Scientist: The target is a sigma-70 family RNA polymerase sigma factor from the Terrabacteria group.

Target sequence: MNDAEYAQVVVMFEELASLPGGDARCERLRTQLIESCLPLTRHIALRYRGRGQAHEDLVQAASVGLVSAVNRFDLAKGKDFLAFAIPTMMGEVRKHFRDRGWD

Starting minibinder: EEAEEKLEELLEKLAEALLEALEEGGGDEEEIEEIIEELVHKAVEAAKSFGMSFEDIIDLMAKFWALLEELIERRREE

This is the structural model for those sequences.
């Protein structure tokens, strides 16, 4: 993701924050946000390659974190979205290893 | 450039803070995850202030987190 692409993500969060709760446009924006940030999930999954888990399973785990981050991110708190989203996605990948490592 | 050296110094200080927390807390997973989130947040903000590209920031944070995970795992085995 480059600077221009990330600037669009920020604009979409600003638009989302301007909409009333329950507006149908909110879900469309969240879907667009998730789609725009999918490269982050693949980037994170690549860092865990070769540890006994399939790449697509790691992408799926990171994607769960991405969806959670998009739904929970609060622009008004002044945090950067990446600073919020990266730990959230990495946490889901770690949970995936914990759940599978027992078996 | 000094910016890269300052970022490495920041990451070293944050890694030391994590290790201190692990020694005090005994490895509580919820506390470890909160500390990692705060460390990543600070590192992302520092990297942005140095003008690093988002791809480079993501790459750096993923490497940093992977190294922290290895350190945490080794501590649990000790």
């Amino acid at each position: 993701m480059n600077d221009a692409e990330y600037a669009q993500v920020v604009v979409m969060f600003e638009e989302l924050a301007s909409l009333p709760g329950g507006d149908a446009r909110c879900e469309r924006l969240r879907t667009q946000l998730i789609e725009s940030c999918l490269p982050l999930t693949r980037h994170i999954a690549l860092r865990y390659r070769g540890r006994g888990q399939a790449h697509e399973d790691l992408v799926q785990a990171a994607s769960v974190g991405l969806v959670s981050a998009v739904n929970r991110f609060d622009l008004a708190k002044g945090k950067d979205f990446l600073a919020f989203a990266i730990p959230t996605m990495m946490g889901e990948v770690r949970k995936h290893f914990r759940d599978r490592g027992w078996d | 450039e000094e910016a890269e050296e300052k970022l490495e110094e920041l990451l070293e200080k944050l890694a030391e803070a994590l290790l201190e927390a692990l020694e005090e807390g005994g490895g509580d997973e919820e506390e470890i995850e909160e500390i990692i989130e705060e460390l990543v947040h600070k590192a992302v903000e520092a990297a942005k202030s140095f003008g690093m590209s988002f791809e480079d920031i993501i790459d750096l944070m993923a490497k940093f987190w992977a190294l922290l995970e290895e350190l945490i795992e080794r501590r649990r085995e000790e």

Colleague: Every structure and binding effect here is a computer prediction, not a measurement.

Scientist: The first round makes H41N+W65Y+A66E in the binder. His41 touches target Lys79 and Ala83, Trp65 lies against target Tyr48, Met90 and Arg94, and Ala66 has no regular partner. What happens?

Colleague: It ranks better and becomes the parent, the design that further substitutions build on. Asn41 keeps target Ala83, and Tyr65 keeps Met90 and Arg94. Glu66 forms a salt bridge with target Arg47, while binder Glu69 loses one with target Arg51. The new pairing may help, but the substitutions share the credit.

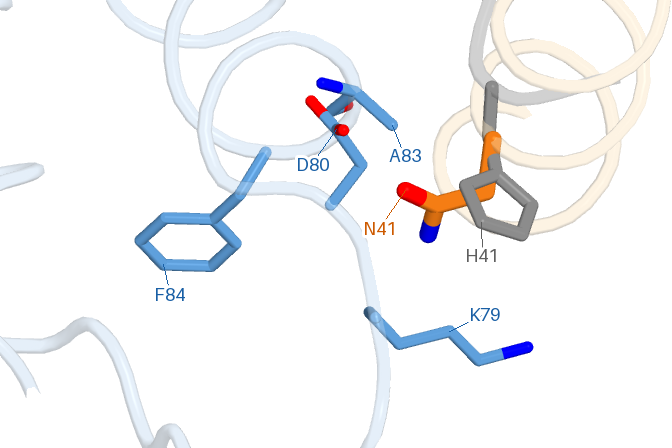
H41N near target Lys79 and Ala83, with the old side chain gray, the new one orange and target residues blue. These views use one predicted model apiece and draw its polar contacts as dashes; the description keeps to bonds found in a majority of the models.

Scientist: And F54Y+I57Q+A62V? Phe54 nestles among target Met1, Asn2, Asp3, Tyr6 and Leu82, Ile57 makes no lasting contact, and Ala62 meets target Arg47 and Met90.

Colleague: The ranking hardly moves, so the parent stays. Tyr54 loses target Met1 but adds a backbone hydrogen bond to Asp3, and Val62 exchanges target Met90 for Ile86. These trades may cancel.

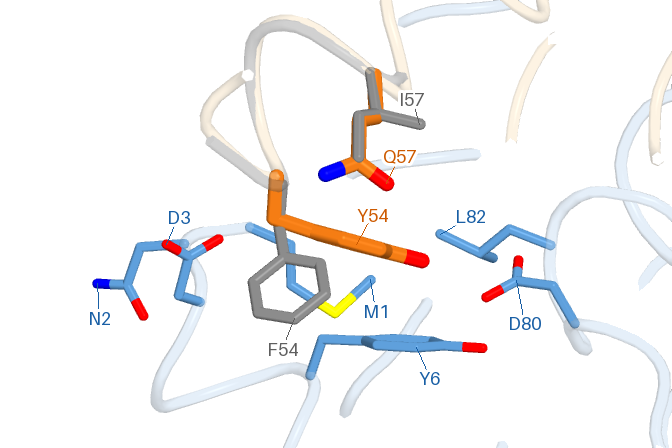
F54Y+I57Q near target Asp3, Tyr6 and Leu82, with the old binder overlaid on the new pose.

Scientist: What about N41L+M61N+E66H? The old residues touch target Ala83, Ile86 and Arg47, respectively.

Colleague: That ranks worse, and no reliable bound arrangement emerges. Removing a nonpolar contact and a salt bridge could be responsible, but there are no new contacts to check.

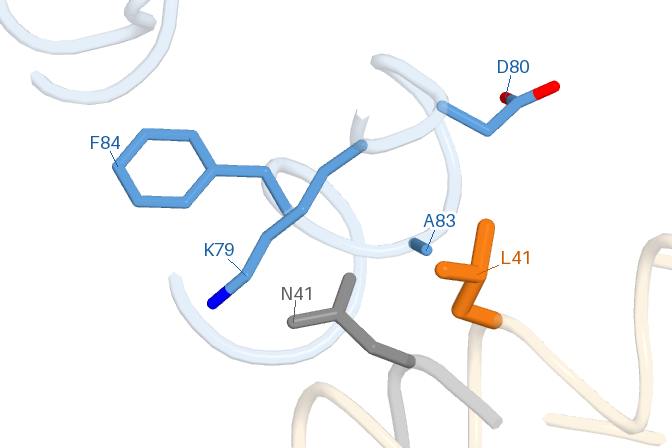
N41L beside target Lys79, Asp80, Ala83 and Phe84.

Scientist: N41Y+F54M+I57W changes the residue against target Ala83, the ring by the target's N-terminus, and the unengaged Ile57. How does it fare?

Colleague: It is predicted to diminish binding. The binder's placement becomes uncertain, so crowding by the new aromatic rings is only a guess.

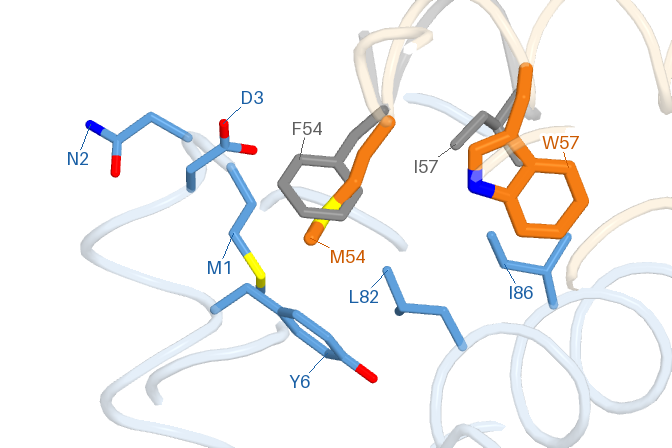
F54M+I57W near target Tyr6, Leu82 and Ile86.

Scientist: Suppose F54I alone replaces that ring among the target's N-terminal residues and Leu82?

Colleague: It comes out about level. Ile54 gives up target Met1 and Asn2, keeps Asp3, Tyr6 and Leu82, and makes a backbone hydrogen bond to Asp3. An aromatic ring seems unnecessary here.

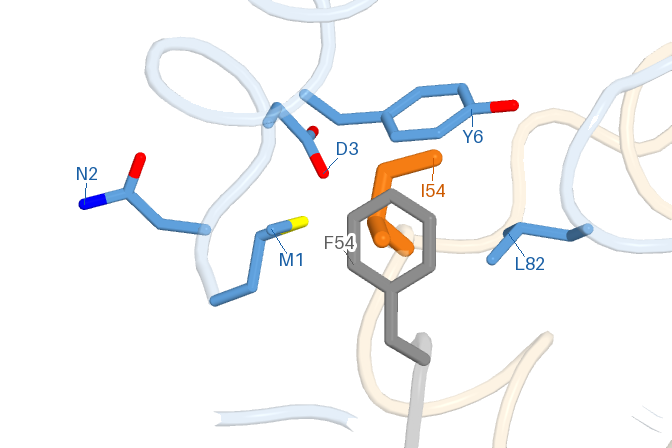
F54I among target Met1, Asn2, Asp3, Tyr6 and Leu82.

Scientist: Next is K48W+I57G+D59T. Lys48 has a salt bridge to target Asp80, Ile57 has no partner, and Asp59 hydrogen-bonds to target His43.

Colleague: This round ranks worse, with no trustworthy pose. Lost polar contacts might matter, and glycine might loosen the binder's third helix, but the effects can't be separated.

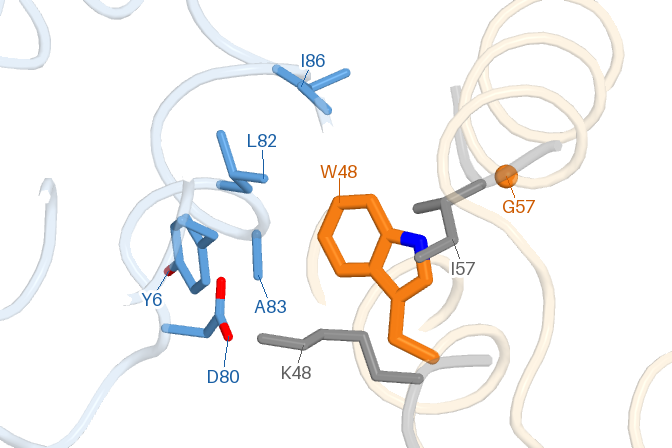
K48W+I57G near target Tyr6, Asp80 and Leu82.

Scientist: How about V44I+K48E+Y65H? Val44 touches target Ala83, Lys48 pairs with target Asp80, and Tyr65 rests on target Met90 and Arg94.

Colleague: Predicted binding is about unchanged. Ile44 also reaches target Leu82, Glu48 puts a like charge near target Asp80, and His65 lies on target Pro87 and Met90. Binder Glu69 loses a salt bridge to target Arg94. Added packing may offset the poorer charge matching.

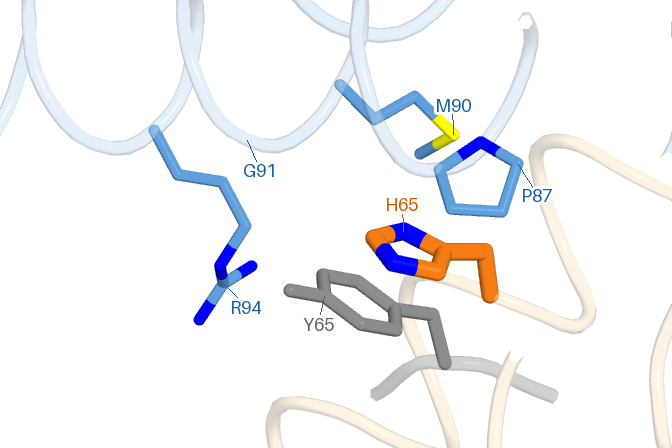
Y65H beside target Pro87, Met90 and Arg94.

Scientist: K48W+F54I+Y65F again alters the residues at the target's Asp80, its N-terminus, and its Met90 and Arg94. The result?

Colleague: Roughly a tie with the parent. Trp48 hydrogen-bonds to target Asp80 and joins Ile54 against target Tyr6 and Leu82, while Phe65 covers target Pro87 and Met90. The Lys48 salt bridge looks replaceable.

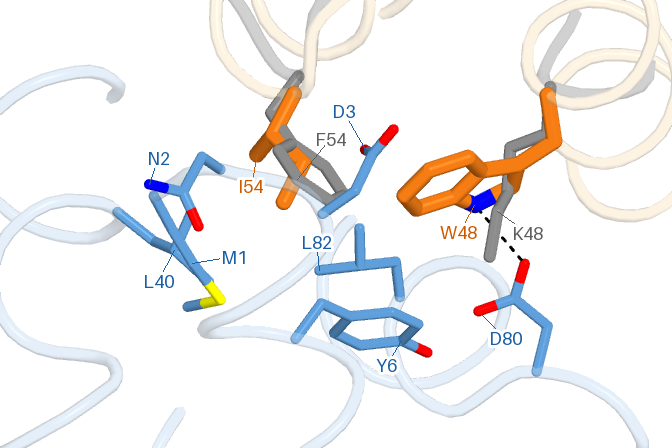
K48W+F54I near target Tyr6, Asp80 and Leu82.

Scientist: And K63V, where the lysine only grazes target Arg47?

Colleague: It makes no real difference to the ranking. Valine also just brushes that arginine, so this position probably contributes little.

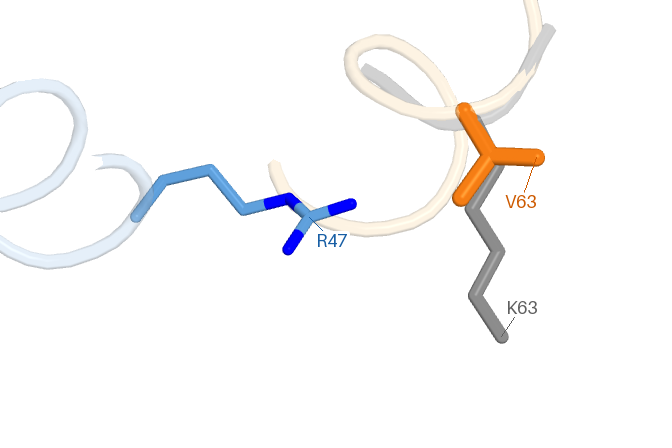
K63V beside target Arg47.

Scientist: Then comes E37Q+A62E+E69M. Glu37 skims target Phe84, Ala62 touches target Arg47 and Met90, and Glu69 pairs with target Arg94.

Colleague: This ranks far better and is the new parent. Gln37 settles against target Phe84 and Pro87, and Met69 against target Arg94. Glu62 keeps alanine's contacts, adding a hydrogen bond to target His43 and a salt bridge to Arg47. Binder Glu66 gives up its own bridge to that arginine and meets target Tyr48 and Met90. Fuller coverage of these target helices plausibly explains the gain.

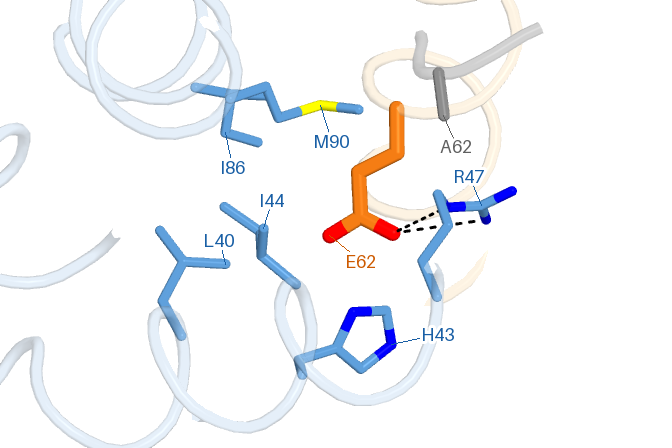
A62E among target His43, Ile44, Arg47 and Met90.

Scientist: What does E62A do alone, reverting the residue that engages target His43, Arg47 and Met90?

Colleague: The reversion is predicted to diminish binding. Ala62 still touches target Arg47 and Met90, but the hydrogen bond and salt bridge vanish. This isolates a contribution from position 62, where alanine is probably too short to engage the site fully.

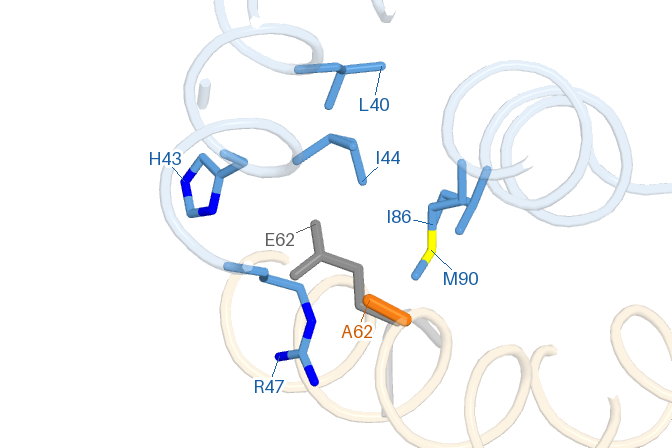
E62A among target His43, Arg47 and Met90.

Scientist: What of E33M? Glu33 makes only glancing contact with target Arg72 and Thr88.

Colleague: It is predicted to boost binding greatly, and is carried forward as the parent. Met33 lies against target Pro87, as binder Ile36 now does, and binder Gln37 gains hydrogen bonds to target Thr88 and the Phe84 backbone. A nonpolar chain suits proline's ring and may seat the binder's second helix more snugly.

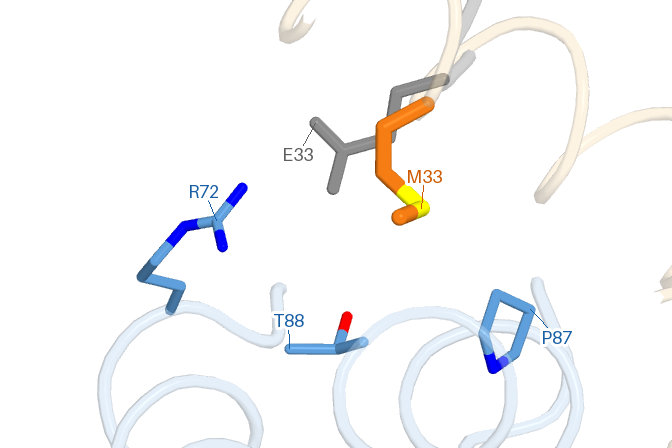
E33M near target Arg72, Pro87 and Thr88.

Scientist: Now E38D+E62A+Y65D. Glu38 pairs with target Lys79, Glu62 engages target His43, Arg47 and Met90, and Tyr65 covers target Pro87, Met90 and Arg94.

Colleague: That ranks far worse, and the binder shifts. Asp38 loses its partner, and Ala62 keeps only target Arg47. Asp65 touches target Met90, hydrogen-bonds to Tyr48 and pairs with Arg94, but binder Gln37 loses its hydrogen bonds. The new polar links apparently can't make up for shortening all three side chains.

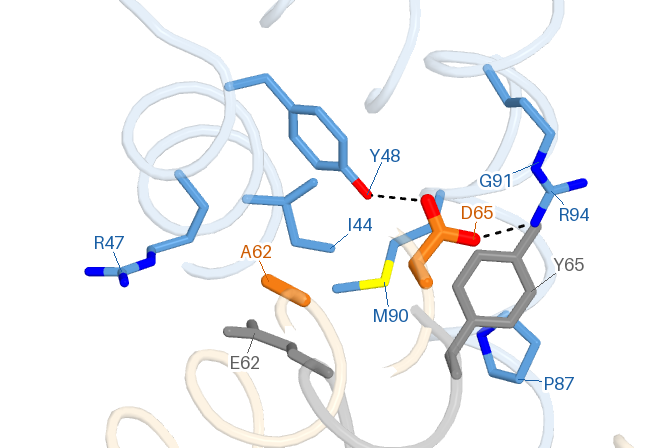
E62A+Y65D near target Arg47, Tyr48, Met90 and Arg94.

Scientist: And E62M, replacing the glutamate bonded to target His43 and Arg47?

Colleague: It ranks on a par with the parent. Met62 fits against target His43, Ile44, Arg47, Ile86 and Met90. Broader packing seems to replace the polar bonds, suggesting that reach matters more than charge here.

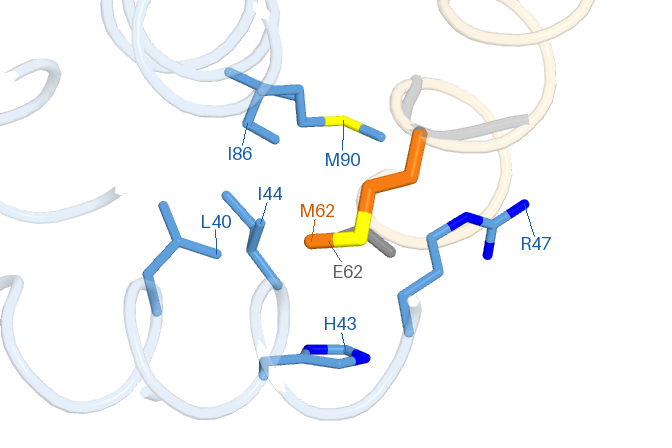
E62M among target His43, Ile44, Arg47, Ile86 and Met90.

Scientist: How does I58Y+M61F+Y65Q do? Ile58 touches target Leu82, Met61 touches target Leu82, Ala83 and Ile86, and Tyr65 spans target Pro87, Met90 and Arg94.

Colleague: It is predicted to diminish binding sharply, and the binder can't be placed reliably. Rigid rings may not fit around target Leu82, and position 65 loses its ring, but the cause is unresolved.

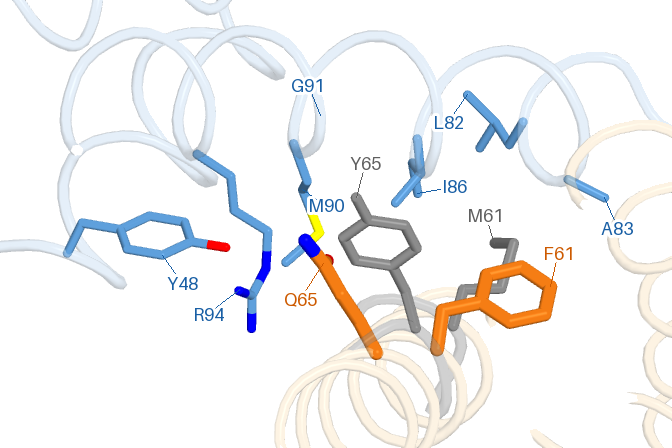
M61F+Y65Q near target Leu82, Ile86 and Met90, with the variant overlaid on the parent's pose.

Scientist: Take Q37L+F54I+D59E. Gln37 hydrogen-bonds to target Phe84 and Thr88, Phe54 sits by the target's N-terminus, and Asp59 now pairs with target Arg47.

Colleague: The ranking holds about steady. Leu37 loses the hydrogen bonds but still touches target Phe84 and Pro87. Ile54 keeps target Asp3, Tyr6 and Leu82, and Glu59 retains the salt bridge while hydrogen-bonding to target His43. Gains and losses may balance.

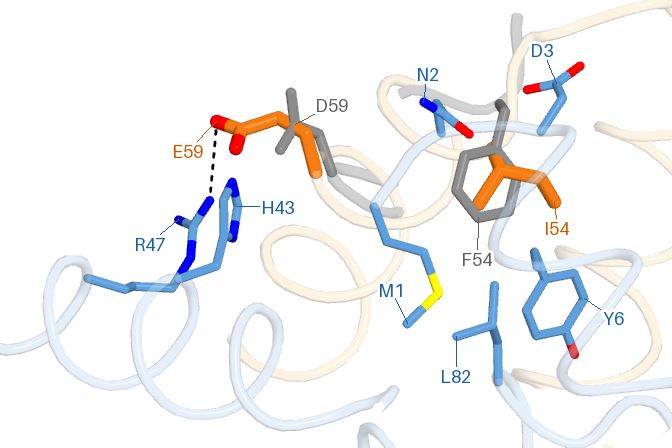
F54I+D59E near target Tyr6, His43, Arg47 and Leu82.

Scientist: And Q37R+F50L+F54I? Gln37 and Phe54 start with those same partners, and Phe50 has no consistent one.

Colleague: It ranks about even. Arg37 retains target Phe84, Pro87 and the Thr88 hydrogen bond, though it nears the like-charged Arg72. Leu50 stays unengaged, and Ile54 behaves as in the previous round. Preserved packing is probably enough.

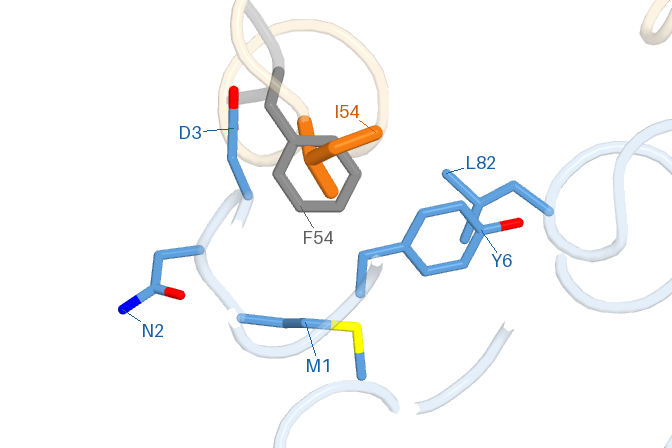
F54I beside target Asp3, Tyr6 and Leu82.

Scientist: What about F54H+E55S+M61Q? Phe54 touches the target's N-terminal residues and Leu82, Glu55 has no stable contact, and Met61 lies on target Leu82, Ala83 and Ile86.

Colleague: The combination ranks worse. His54 loses target Leu82, Ser55 stays free, and Gln61 loses target Ala83 while hydrogen-bonding to the Leu82 backbone. Polar side chains likely suit this greasy patch poorly.

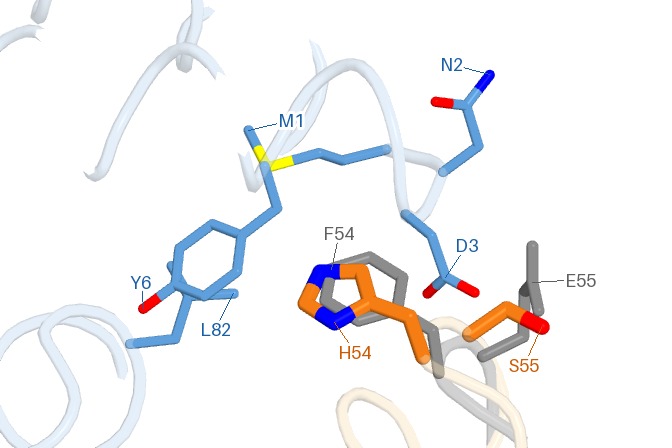
F54H+E55S near target Asp3, Tyr6 and Leu82.

Scientist: Which design is best overall?

Colleague: The one carrying E33M+E37Q+H41N+A62E+W65Y+A66E+E69M. It ranks far better than the start, and its interface is predicted with confidence.

Final sequence: EEAEEKLEELLEKLAEALLEALEEGGGDEEEIMEIIQELVNKAVEAAKSFGMSFEDIIDLMEKFYELLMELIERRREE

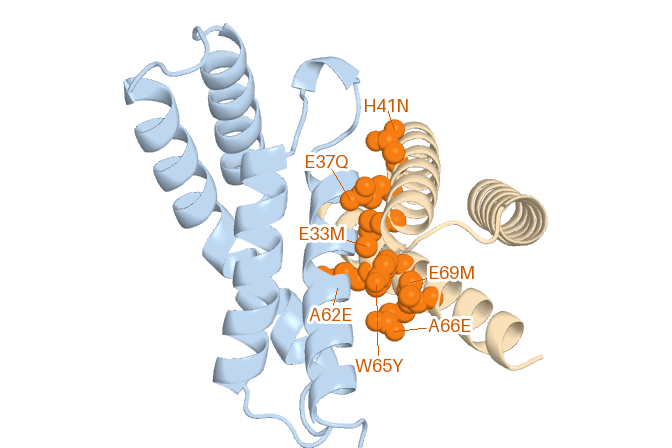
The whole final complex, with the target pale blue, the binder pale orange and side chains that differ from the start as orange spheres.

Scientist: So what does this target want from a binder?

Colleague: The predictions favor nonpolar cover along target Leu82, Ala83, Ile86, Pro87 and Met90, bordered by polar partners. The clearest evidence is for methionine rather than glutamate at binder position 33, against target Pro87, and a long side chain at 62, glutamate or methionine, reaching target His43 and Arg47.

Mostly from combined substitutions, they also favor hydrophobic residues at binder positions 54, 58 and 61, with phenylalanine, tyrosine or isoleucine serving at 54, and a ring at 65 over target Met90. Binder Gln37 supplies hydrogen bonds, though leucine and arginine appear tolerated. Acidic binder residues at 38, 59, 66 and 73 meet target Lys79, Arg47 and Arg94, while positions 48 and 63 seem permissive.

They disfavor alanine at 62, and combinations that put polar residues or bulky rings in the binder's patch at 58 and 61, or strip the ring from 65.